# Changing a minibinder against a Vibrio glycoside hydrolase family 108 protein

The target is a glycoside hydrolase family 108 protein from Vibrio.

Target sequence: MNYPQEYLVAIDRILGHEGKYQNHYDDHGNWTGGKVGQGVRKGTKFGISAASYPDLDIKSLTREQVKEIYYRDFWLRLGGEAFHKALMYQILDASVHHGCWRAIVFLQRCVNANPDGYYGPKTEAAVKAAELNDTLMLFIAERLDFMNDLTLWAQFSRGWSQRIVENLRFAALDN

Starting binder sequence: MEKKVKVVLKISKTANGLRYRLWALVDDKDVSITPVEPYDPKKPPKGMWVLVDGERVWVEATEEELQ

Folding the sequences together gives this model.
């Protein structure tokens, strides 16, 4: 286990809110087929869902297994050491909450890139060319704007707003 | 002496439509996979970054058989 320090800080922030195993019937993410009633209901733990990882034993995931998954499949995929640690934390946190595709769309809208949700060399170059603090502010704004339009906003807005506040403070600390 | 690196696009048909995942292999060993995501055949993913000997390398995807 030889993770960069920047990753350890980011993942500890994200997993610092211990991810309780949940297996609610009506949650599409808990089903390996990606829709309620389709495949096997295996649940979600630490933000790792049966819909996204249909072959994993979700209930038995350990914190260390989850750290390896997020490093291998998210962190390295979404910039890794290519970007400033402040931005990498924000991208990773968004990808855990909203999924990789959505997080990449937020990022692309903040810079001069096509918002197709696919992270590649053109997106990486556009982010490297953008001003860091502008990108941080715009990224968090995109995220809040998206959440404000969700039908679940009325139910979860207090918690989601507090996460945005926390992330603004992290952006100011890390930049 | 370069390592053999490839990225495979695997597409599956589910009750929730077409889904995909990318699999990165170095010397035929799985080193990374993406979460399963909705697939749009008009806008296929083109590849992914793969860690090879400590360096990130962009690798274009090769499509496999549909499931």
């Amino acid at each position: 286990m030889n993770y960069p320090q920047e990753y350890l800080v980011a993942i500890d922030r994200i997993l610092g809110h211990e991810g309780k195993y949940q297996n609610h019937y009506d949650d599409h993410g808990n089903w390996t087929g990606g829709k309620v009633g389709q495949g096997v209901r295996k649940g979600t733990k630490f933000g790792i869902s049966a819909a996204s990882y249909p072959d994993l034993d979700i209930k038995s995931l350990t914190r260390e297994q989850v750290k390896e998954i997020y490093y291998r499949d998210f962190w390295l995929r979404l910039g890794g050491e290519a970007f400033h640690k402040a931005l990498m934390y924000q991208i990773l946190d968004a990808s855990v909450h909203h999924g990789c595709w959505r997080a990449i769309v937020f990022l692309q809208r903040c810079v001069n890139a096509n918002p197709d949700g696919y992270y590649g060399p053109k997106t990486e170059a556009a982010v490297k060319a953008a001003e860091l603090n502008d990108t941080l502010m715009l990224f968090i704004a995109e995220r809040l704007d998206f959440m404000n339009d969700l039908t679940l906003w009325a139910q979860f807005s207090r918690g989601w707003s507090q996460r945005i506040v926390e992330n603004l403070r992290f952006a100011a600390l890390d930049n | 002496m370069e390592k053999k690196v490839k990225v495979v696009l695997k597409i599956s048909k589910t009750a929730n439509g077409l889904r995909y995942r990318l699999w990165a292999l170095v010397d035929d060993k799985d080193v990374s996979i993406t979460p399963v995501e909705p697939y749009d055949p008009k806008k296929p993913p083109k590849g992914m970054w793969v860690l090879v000997d400590g360096e990130r390398v962009w690798v274009e995807a090769t499509e496999e058989e549909l499931q």

Every structure and outcome here is a computed prediction, with no measurement of binding behind it.

## 1. Trp23His

Problem: Binder Trp23, on strand 2, has no steady contact with the target. Does a smaller histidine make any difference there?

Solution: Predicted affinity rises, and this becomes the working design. His23 makes no steady contact either, but binder Arg21 gains a salt bridge with target Asp55. The smaller ring may act indirectly, giving that nearby arginine room to reposition.

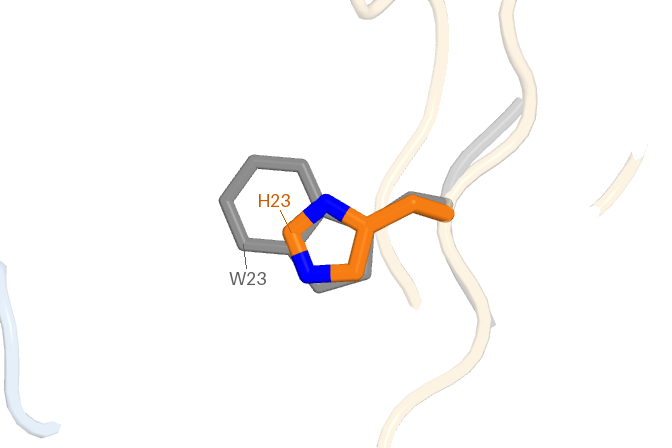
Trp23His, with no target residue near enough to draw; close-ups show the old side chain in gray, the new one in orange and any target residues in blue. The close-ups each come from a single predicted structure, whose polar contacts are dashed; the text counts only contacts that most of the models share.

## 2. Pro45Gln

Problem: Pro45, in a binder loop, rests against target Tyr118. How does glutamine fare in its place?

Solution: Predicted affinity falls sharply, so Pro45 stays. The variant cannot be placed reliably on the target. Proline probably both stiffens the loop and offers the tyrosine a nonpolar surface, two jobs that suit a flexible, polar glutamine poorly.

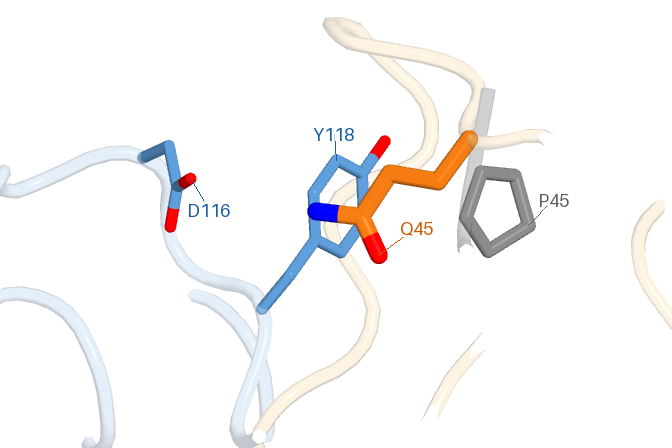
Pro45Gln laid onto the earlier design's pose, with target Asp116 and Tyr118.

## 3. Val31Met

Problem: Binder Val31, on strand 3, only grazes target Arg72. What follows from the longer methionine?

Solution: The design is inferior by the score and is set aside. Met31 still only brushes Arg72, although binder Arg19 gains a hydrogen bond to the backbone of target Thr32. These contacts do not explain the decline; valine's stronger preference for strands may matter.

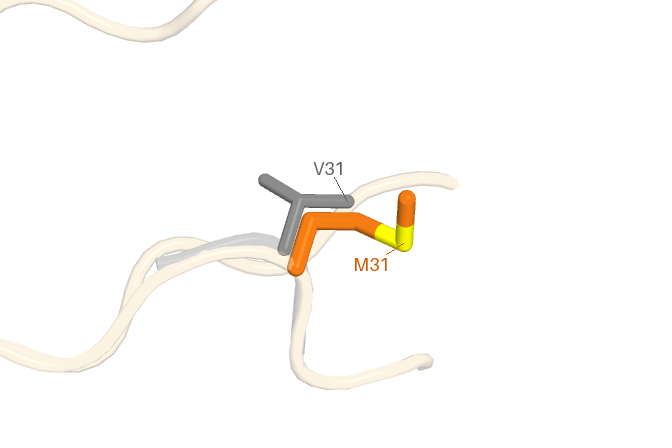
Val31Met, with no target residue close enough to appear.

## 4. Arg19Glu

Problem: On binder strand 2, Arg19 hydrogen-bonds to the backbone of target Gly33. What happens when its charge is reversed?

Solution: Predicted affinity falls, and the working design keeps Arg19. No trustworthy bound arrangement emerges. Arginine can donate hydrogen bonds to backbone carbonyl oxygens, whereas glutamate's charged side chain cannot, which may account for the loss.

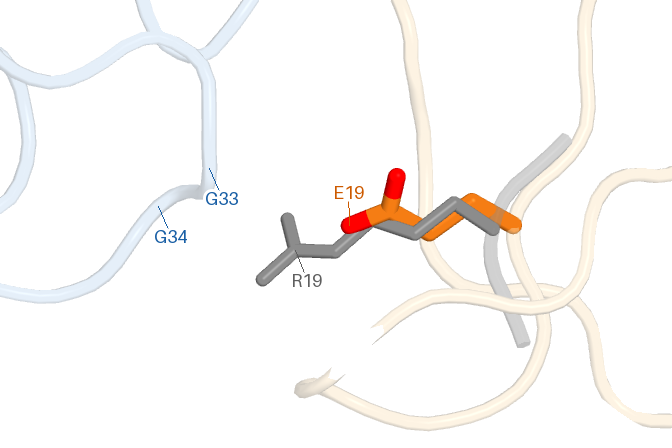
Arg19Glu beside target Gly33 and Gly34.

## 5. Ser32Asp

Problem: Binder Ser32, on strand 3, lies against target Arg72 and hydrogen-bonds to its backbone and to target Asp73. How does aspartate do here?

Solution: It is far inferior by the score and is not kept. Its position on the target is uncertain. A larger, charged group may be hard to fit so near the target's backbone, and Asp73 could also repel it.

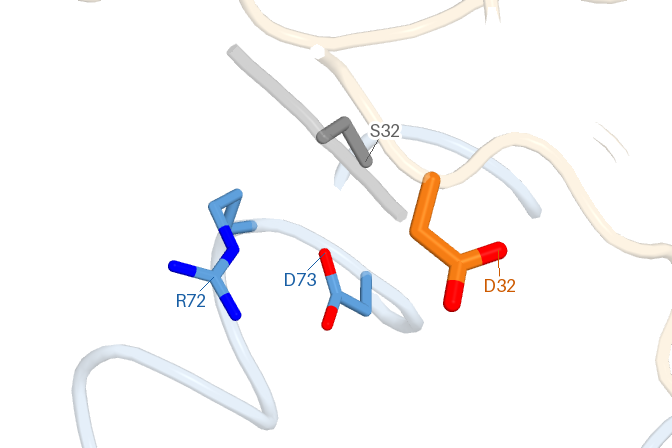
Ser32Asp overlaid on the earlier design's pose, with target Arg72 and Asp73.

## 6. Arg21Tyr

Problem: Arg21, on binder strand 2, forms a salt bridge with target Asp55. What is the effect of tyrosine?

Solution: There is a large fall in predicted affinity, and Arg21 remains. The modelled complex is too uncertain to supply new contacts. Tyrosine is neutral and its ring is rigid, so it probably cannot reach this polar target loop the way a flexible, positive arginine does.

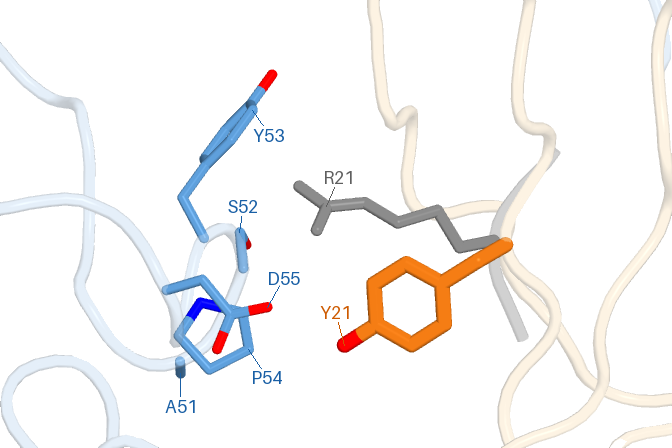
Arg21Tyr with target Ala51, Ser52, Tyr53, Pro54 and Asp55.

## 7. Ser32Lys

Problem: Binder Ser32 still touches target Arg72 and hydrogen-bonds to its backbone and to target Asp73. What does a positive lysine do?

Solution: Predicted affinity falls steeply, leaving the working design as it is. No dependable binding geometry is found. Lysine might be repelled by Arg72, but since both charges fare badly, a simpler inference is that this spot needs something small and uncharged.

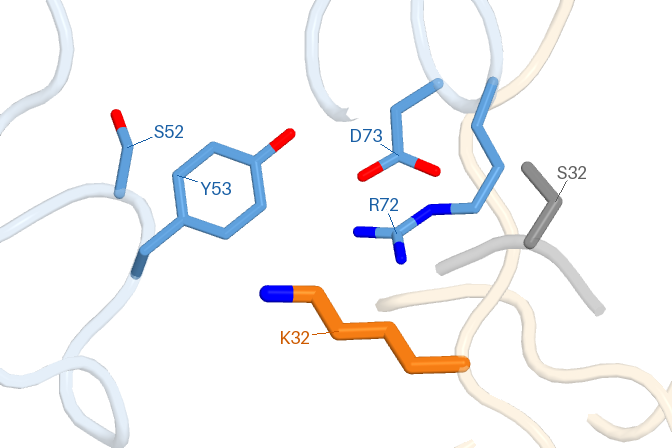
Ser32Lys placed on the earlier design's pose, with target Ser52, Tyr53, Arg72 and Asp73.

## 8. Arg56Tyr

Problem: Binder Arg56, on strand 5, hydrogen-bonds to the target backbone at Leu76 and Gly79, lies against Gly79 and forms a salt bridge with target Glu124. How does tyrosine compare?

Solution: By the score it is far inferior, so Arg56 is retained. The prediction does not settle on a reliable complex. Arginine combines a positive charge with several hydrogen-bond donors, and tyrosine's lone hydroxyl is unlikely to satisfy the same partners.

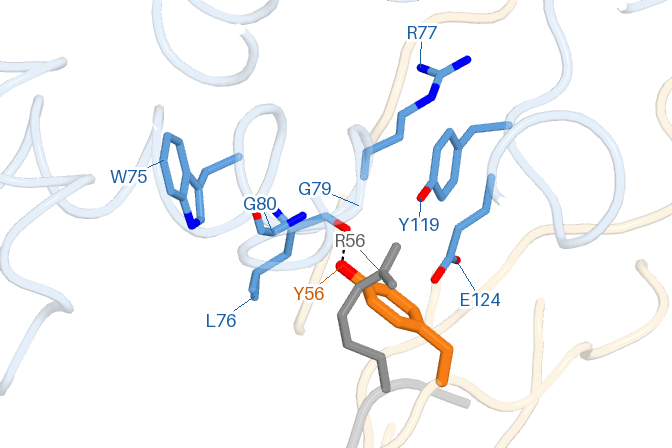
Arg56Tyr among target residues including Leu76, Gly79, Tyr119 and Glu124.

## 9. Trp49Asp

Problem: Trp49, on binder strand 4, sits against target Tyr119, Pro121 and Glu124. What comes of exchanging it for aspartate?

Solution: Predicted affinity falls a long way, and the change is dropped. How the variant would sit is unclear. Aspartate removes a broad aromatic surface and would bring negative charge near Glu124, and either could be costly.

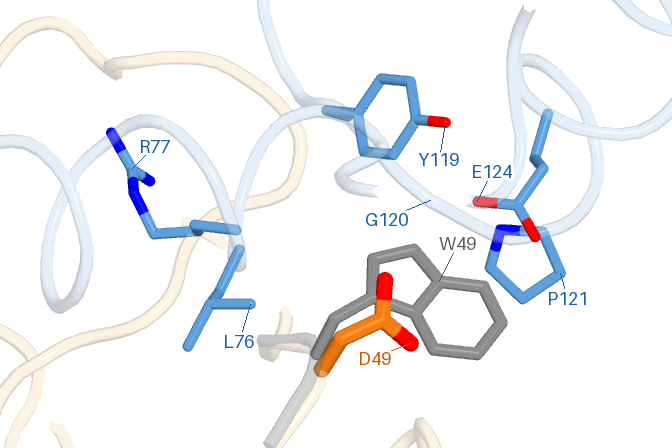
Trp49Asp superimposed on the earlier design's pose, with target residues including Tyr119, Gly120, Pro121 and Glu124.

## 10. Arg21Phe

Problem: Binder Arg21 pairs with target Asp55 through a salt bridge. What if phenylalanine takes over this strand 2 position?

Solution: The result is much inferior by the score, and arginine stays. Again there is no credible placement on the target. Phenylalanine and tyrosine both do poorly, suggesting that the trouble lies in trading arginine for an aromatic ring, with or without a hydroxyl.

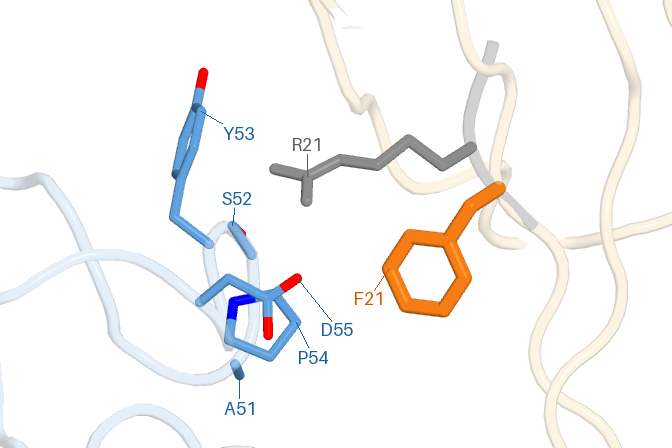
Arg21Phe next to the target stretch from Ala51 to Asp55.

## 11. Ile33Met

Problem: Binder Ile33, on strand 3, uses its backbone to hydrogen-bond with target Asp73. Does an unbranched methionine alter the outcome?

Solution: Predicted affinity rises, and Ile33Met joins Trp23His in the working design. Met33 keeps the backbone bond and now reaches target Tyr53. Binder Arg19 gains a hydrogen bond to the target backbone at Thr32, as does binder Arg56 at Arg77.

Meanwhile, binder Arg21 loses its salt bridge with target Asp55, and binder Ser32 loses its hydrogen bonds to target Arg72 and Asp73. Flexible, sulfur-bearing methionine suits aromatic neighbors, so the Tyr53 contact plausibly helps, though the other shifts may contribute.

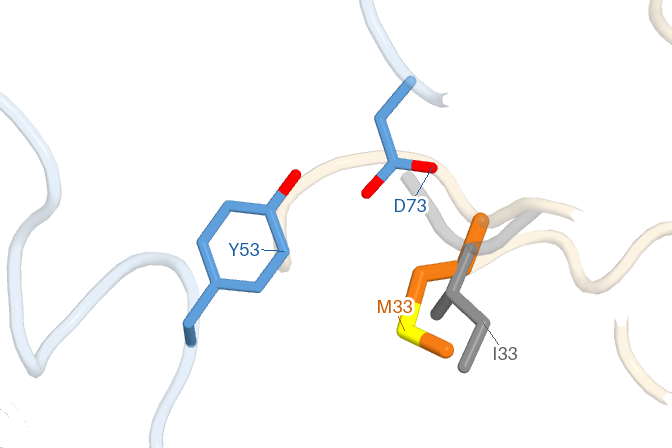
Ile33Met with target Tyr53 and Asp73.

## 12. Ser32Ala

Problem: Binder Ser32 now leans on target Arg72 without hydrogen-bonding to the target. What happens when alanine removes its hydroxyl?

Solution: This design is superior by the score, and Ser32Ala is carried forward. Ala32 keeps the Arg72 contact and nothing new appears, so contacts alone do not explain the gain. Alanine may preserve the close fit while avoiding the cost of burying an unpaired hydroxyl, consistent with the poor results for aspartate and lysine.

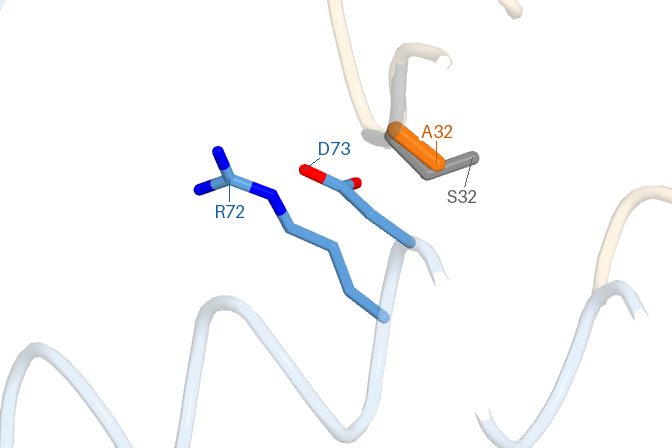
Ser32Ala beside target Arg72 and Asp73.

## 13. Met33Pro

Problem: Binder Met33 contacts target Tyr53, and its backbone hydrogen-bonds to target Asp73. How does proline behave at this strand position?

Solution: Predicted affinity falls heavily, so Met33 stays. Pro33 loses both interactions and only skims target Asp73 and Arg77. Binder Arg21 loses a hydrogen bond to the backbone of target Ser52, binder Ala32 leaves target Arg72, and binder Pro35 trades target Phe74 for Asp73. Proline lacks a backbone amide hydrogen and fits strands poorly, which probably breaks the bond and displaces its neighbors.

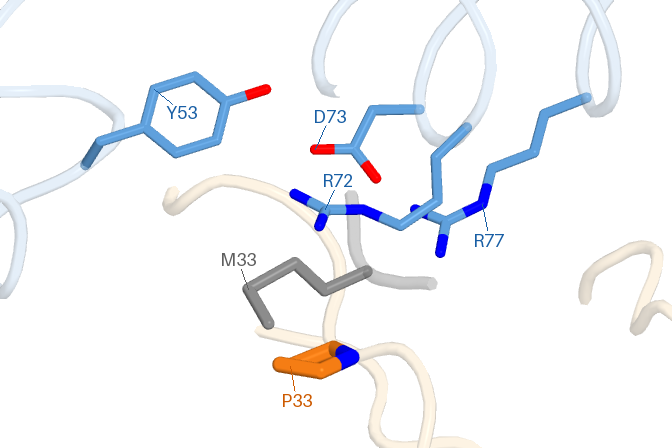
Met33Pro with target Tyr53, Arg72, Asp73 and Arg77.

## 14. Thr34Gln

Problem: Thr34, in a binder loop, nestles against target Arg77. What does the longer glutamine bring?

Solution: The score marks it as far inferior, and Thr34 is kept. With the bound arrangement in doubt, contacts offer no explanation. Compact, branched threonine may hold the loop in a shape that glutamine does not.

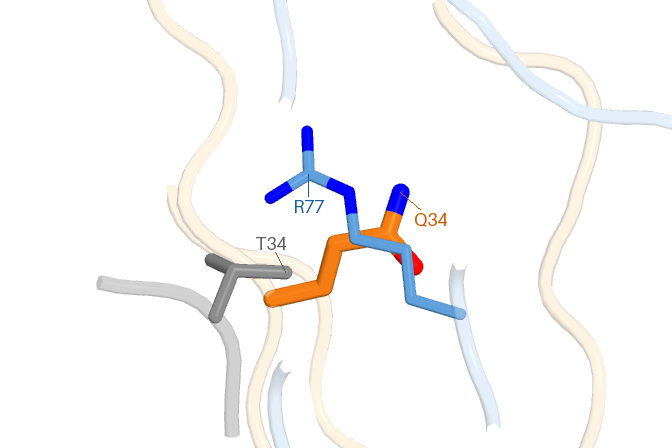
Thr34Gln next to target Arg77.

## 15. Glu55Lys

Problem: Binder Glu55, on strand 5, makes no lasting contact with the target. Does reversing its charge matter?

Solution: Predicted affinity is essentially unchanged, and the working design keeps Glu55. Lys55 finds no steady partner on the target either. This side chain probably faces solvent, where either charge is tolerated.

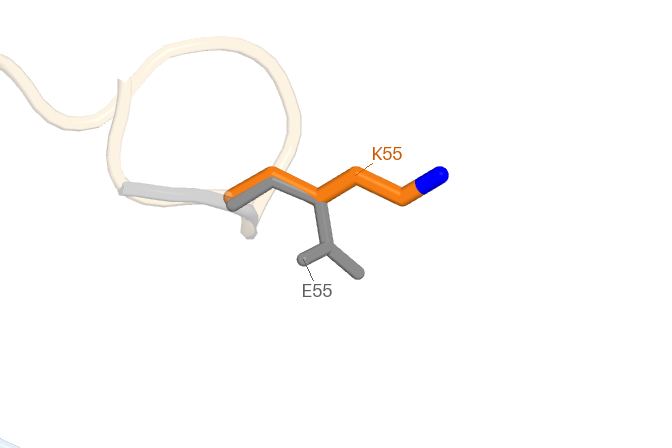
Glu55Lys, with no target residue within drawing range.

## 16. Arg19Val

Problem: Binder Arg19 now hydrogen-bonds to the target backbone at Thr32, Gly33 and Ala51. How does a short, nonpolar valine perform on strand 2?

Solution: Predicted affinity falls, and the change is not adopted. Val19 has no steady target contact. Binder Arg21 gains a contact with target Tyr53, while binder Pro35 loses one with target Cys100. As with glutamate, the likely cost is losing a long side chain that donates hydrogen bonds.

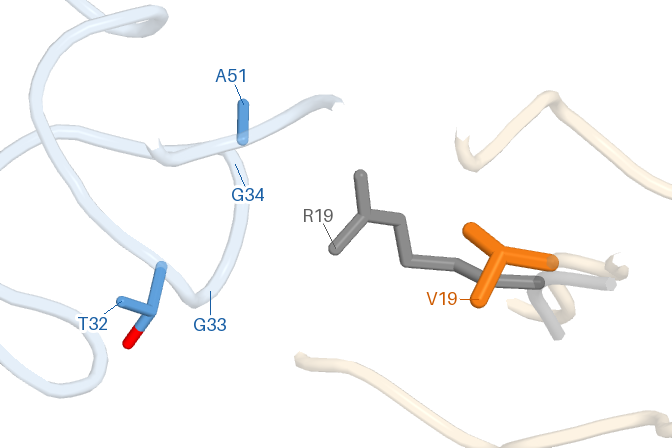
Arg19Val with target Thr32, Gly33, Gly34 and Ala51.

## The resulting design

The best design overall is Trp23His + Ser32Ala + Ile33Met. It is far superior to the start by the score, and its interface is predicted with confidence.

Final binder sequence: MEKKVKVVLKISKTANGLRYRLHALVDDKDVAMTPVEPYDPKKPPKGMWVLVDGERVWVEATEEELQ

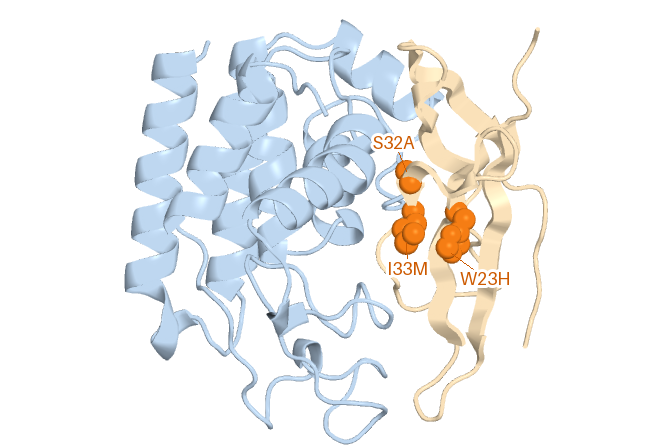
The whole final complex, with the target pale blue, the binder pale orange and the side chains of Trp23His + Ser32Ala + Ile33Met as orange spheres.

## What this target wants from a binder

The predictions favor arginine at binder positions 19, 21 and 56, where it can donate hydrogen bonds to the target's backbone. In the final complex, Arg19 reaches target Thr32, Gly33 and Ala51, Arg21 reaches target Ser52, and Arg56 reaches target Leu76 and Gly79 while pairing with Glu124. The salt bridge to target Asp55 appears dispensable, even though Arg21 itself is favored.

Along binder strand 3 and the following loop, the preference is for a small, uncharged alanine at 32 against target Arg72, a flexible methionine at 33 against target Tyr53, and a compact threonine at 34 against target Arg77. The backbone at 33 should remain free to bond with target Asp73. Binder Pro35 and Val36 also contact the target loop from Ser52 to Pro54, but no design tests them.

Against the target loop from Tyr118 to Pro121, the predictions favor the rings of binder Pro45 and Trp49, with the untested Trp58 alongside. Positions with little or no contact can matter too: histidine is preferred to tryptophan at binder position 23, and valine to methionine at 31, while 55 accepts either glutamate or lysine.

The binder changes predicted to weaken binding most are aromatic rings at 21, tyrosine at 56, larger charged residues at 32, proline at 33, glutamine at 34 or 45, and aspartate at 49. Glutamate and valine at 19 carry a smaller predicted cost, but are also best avoided.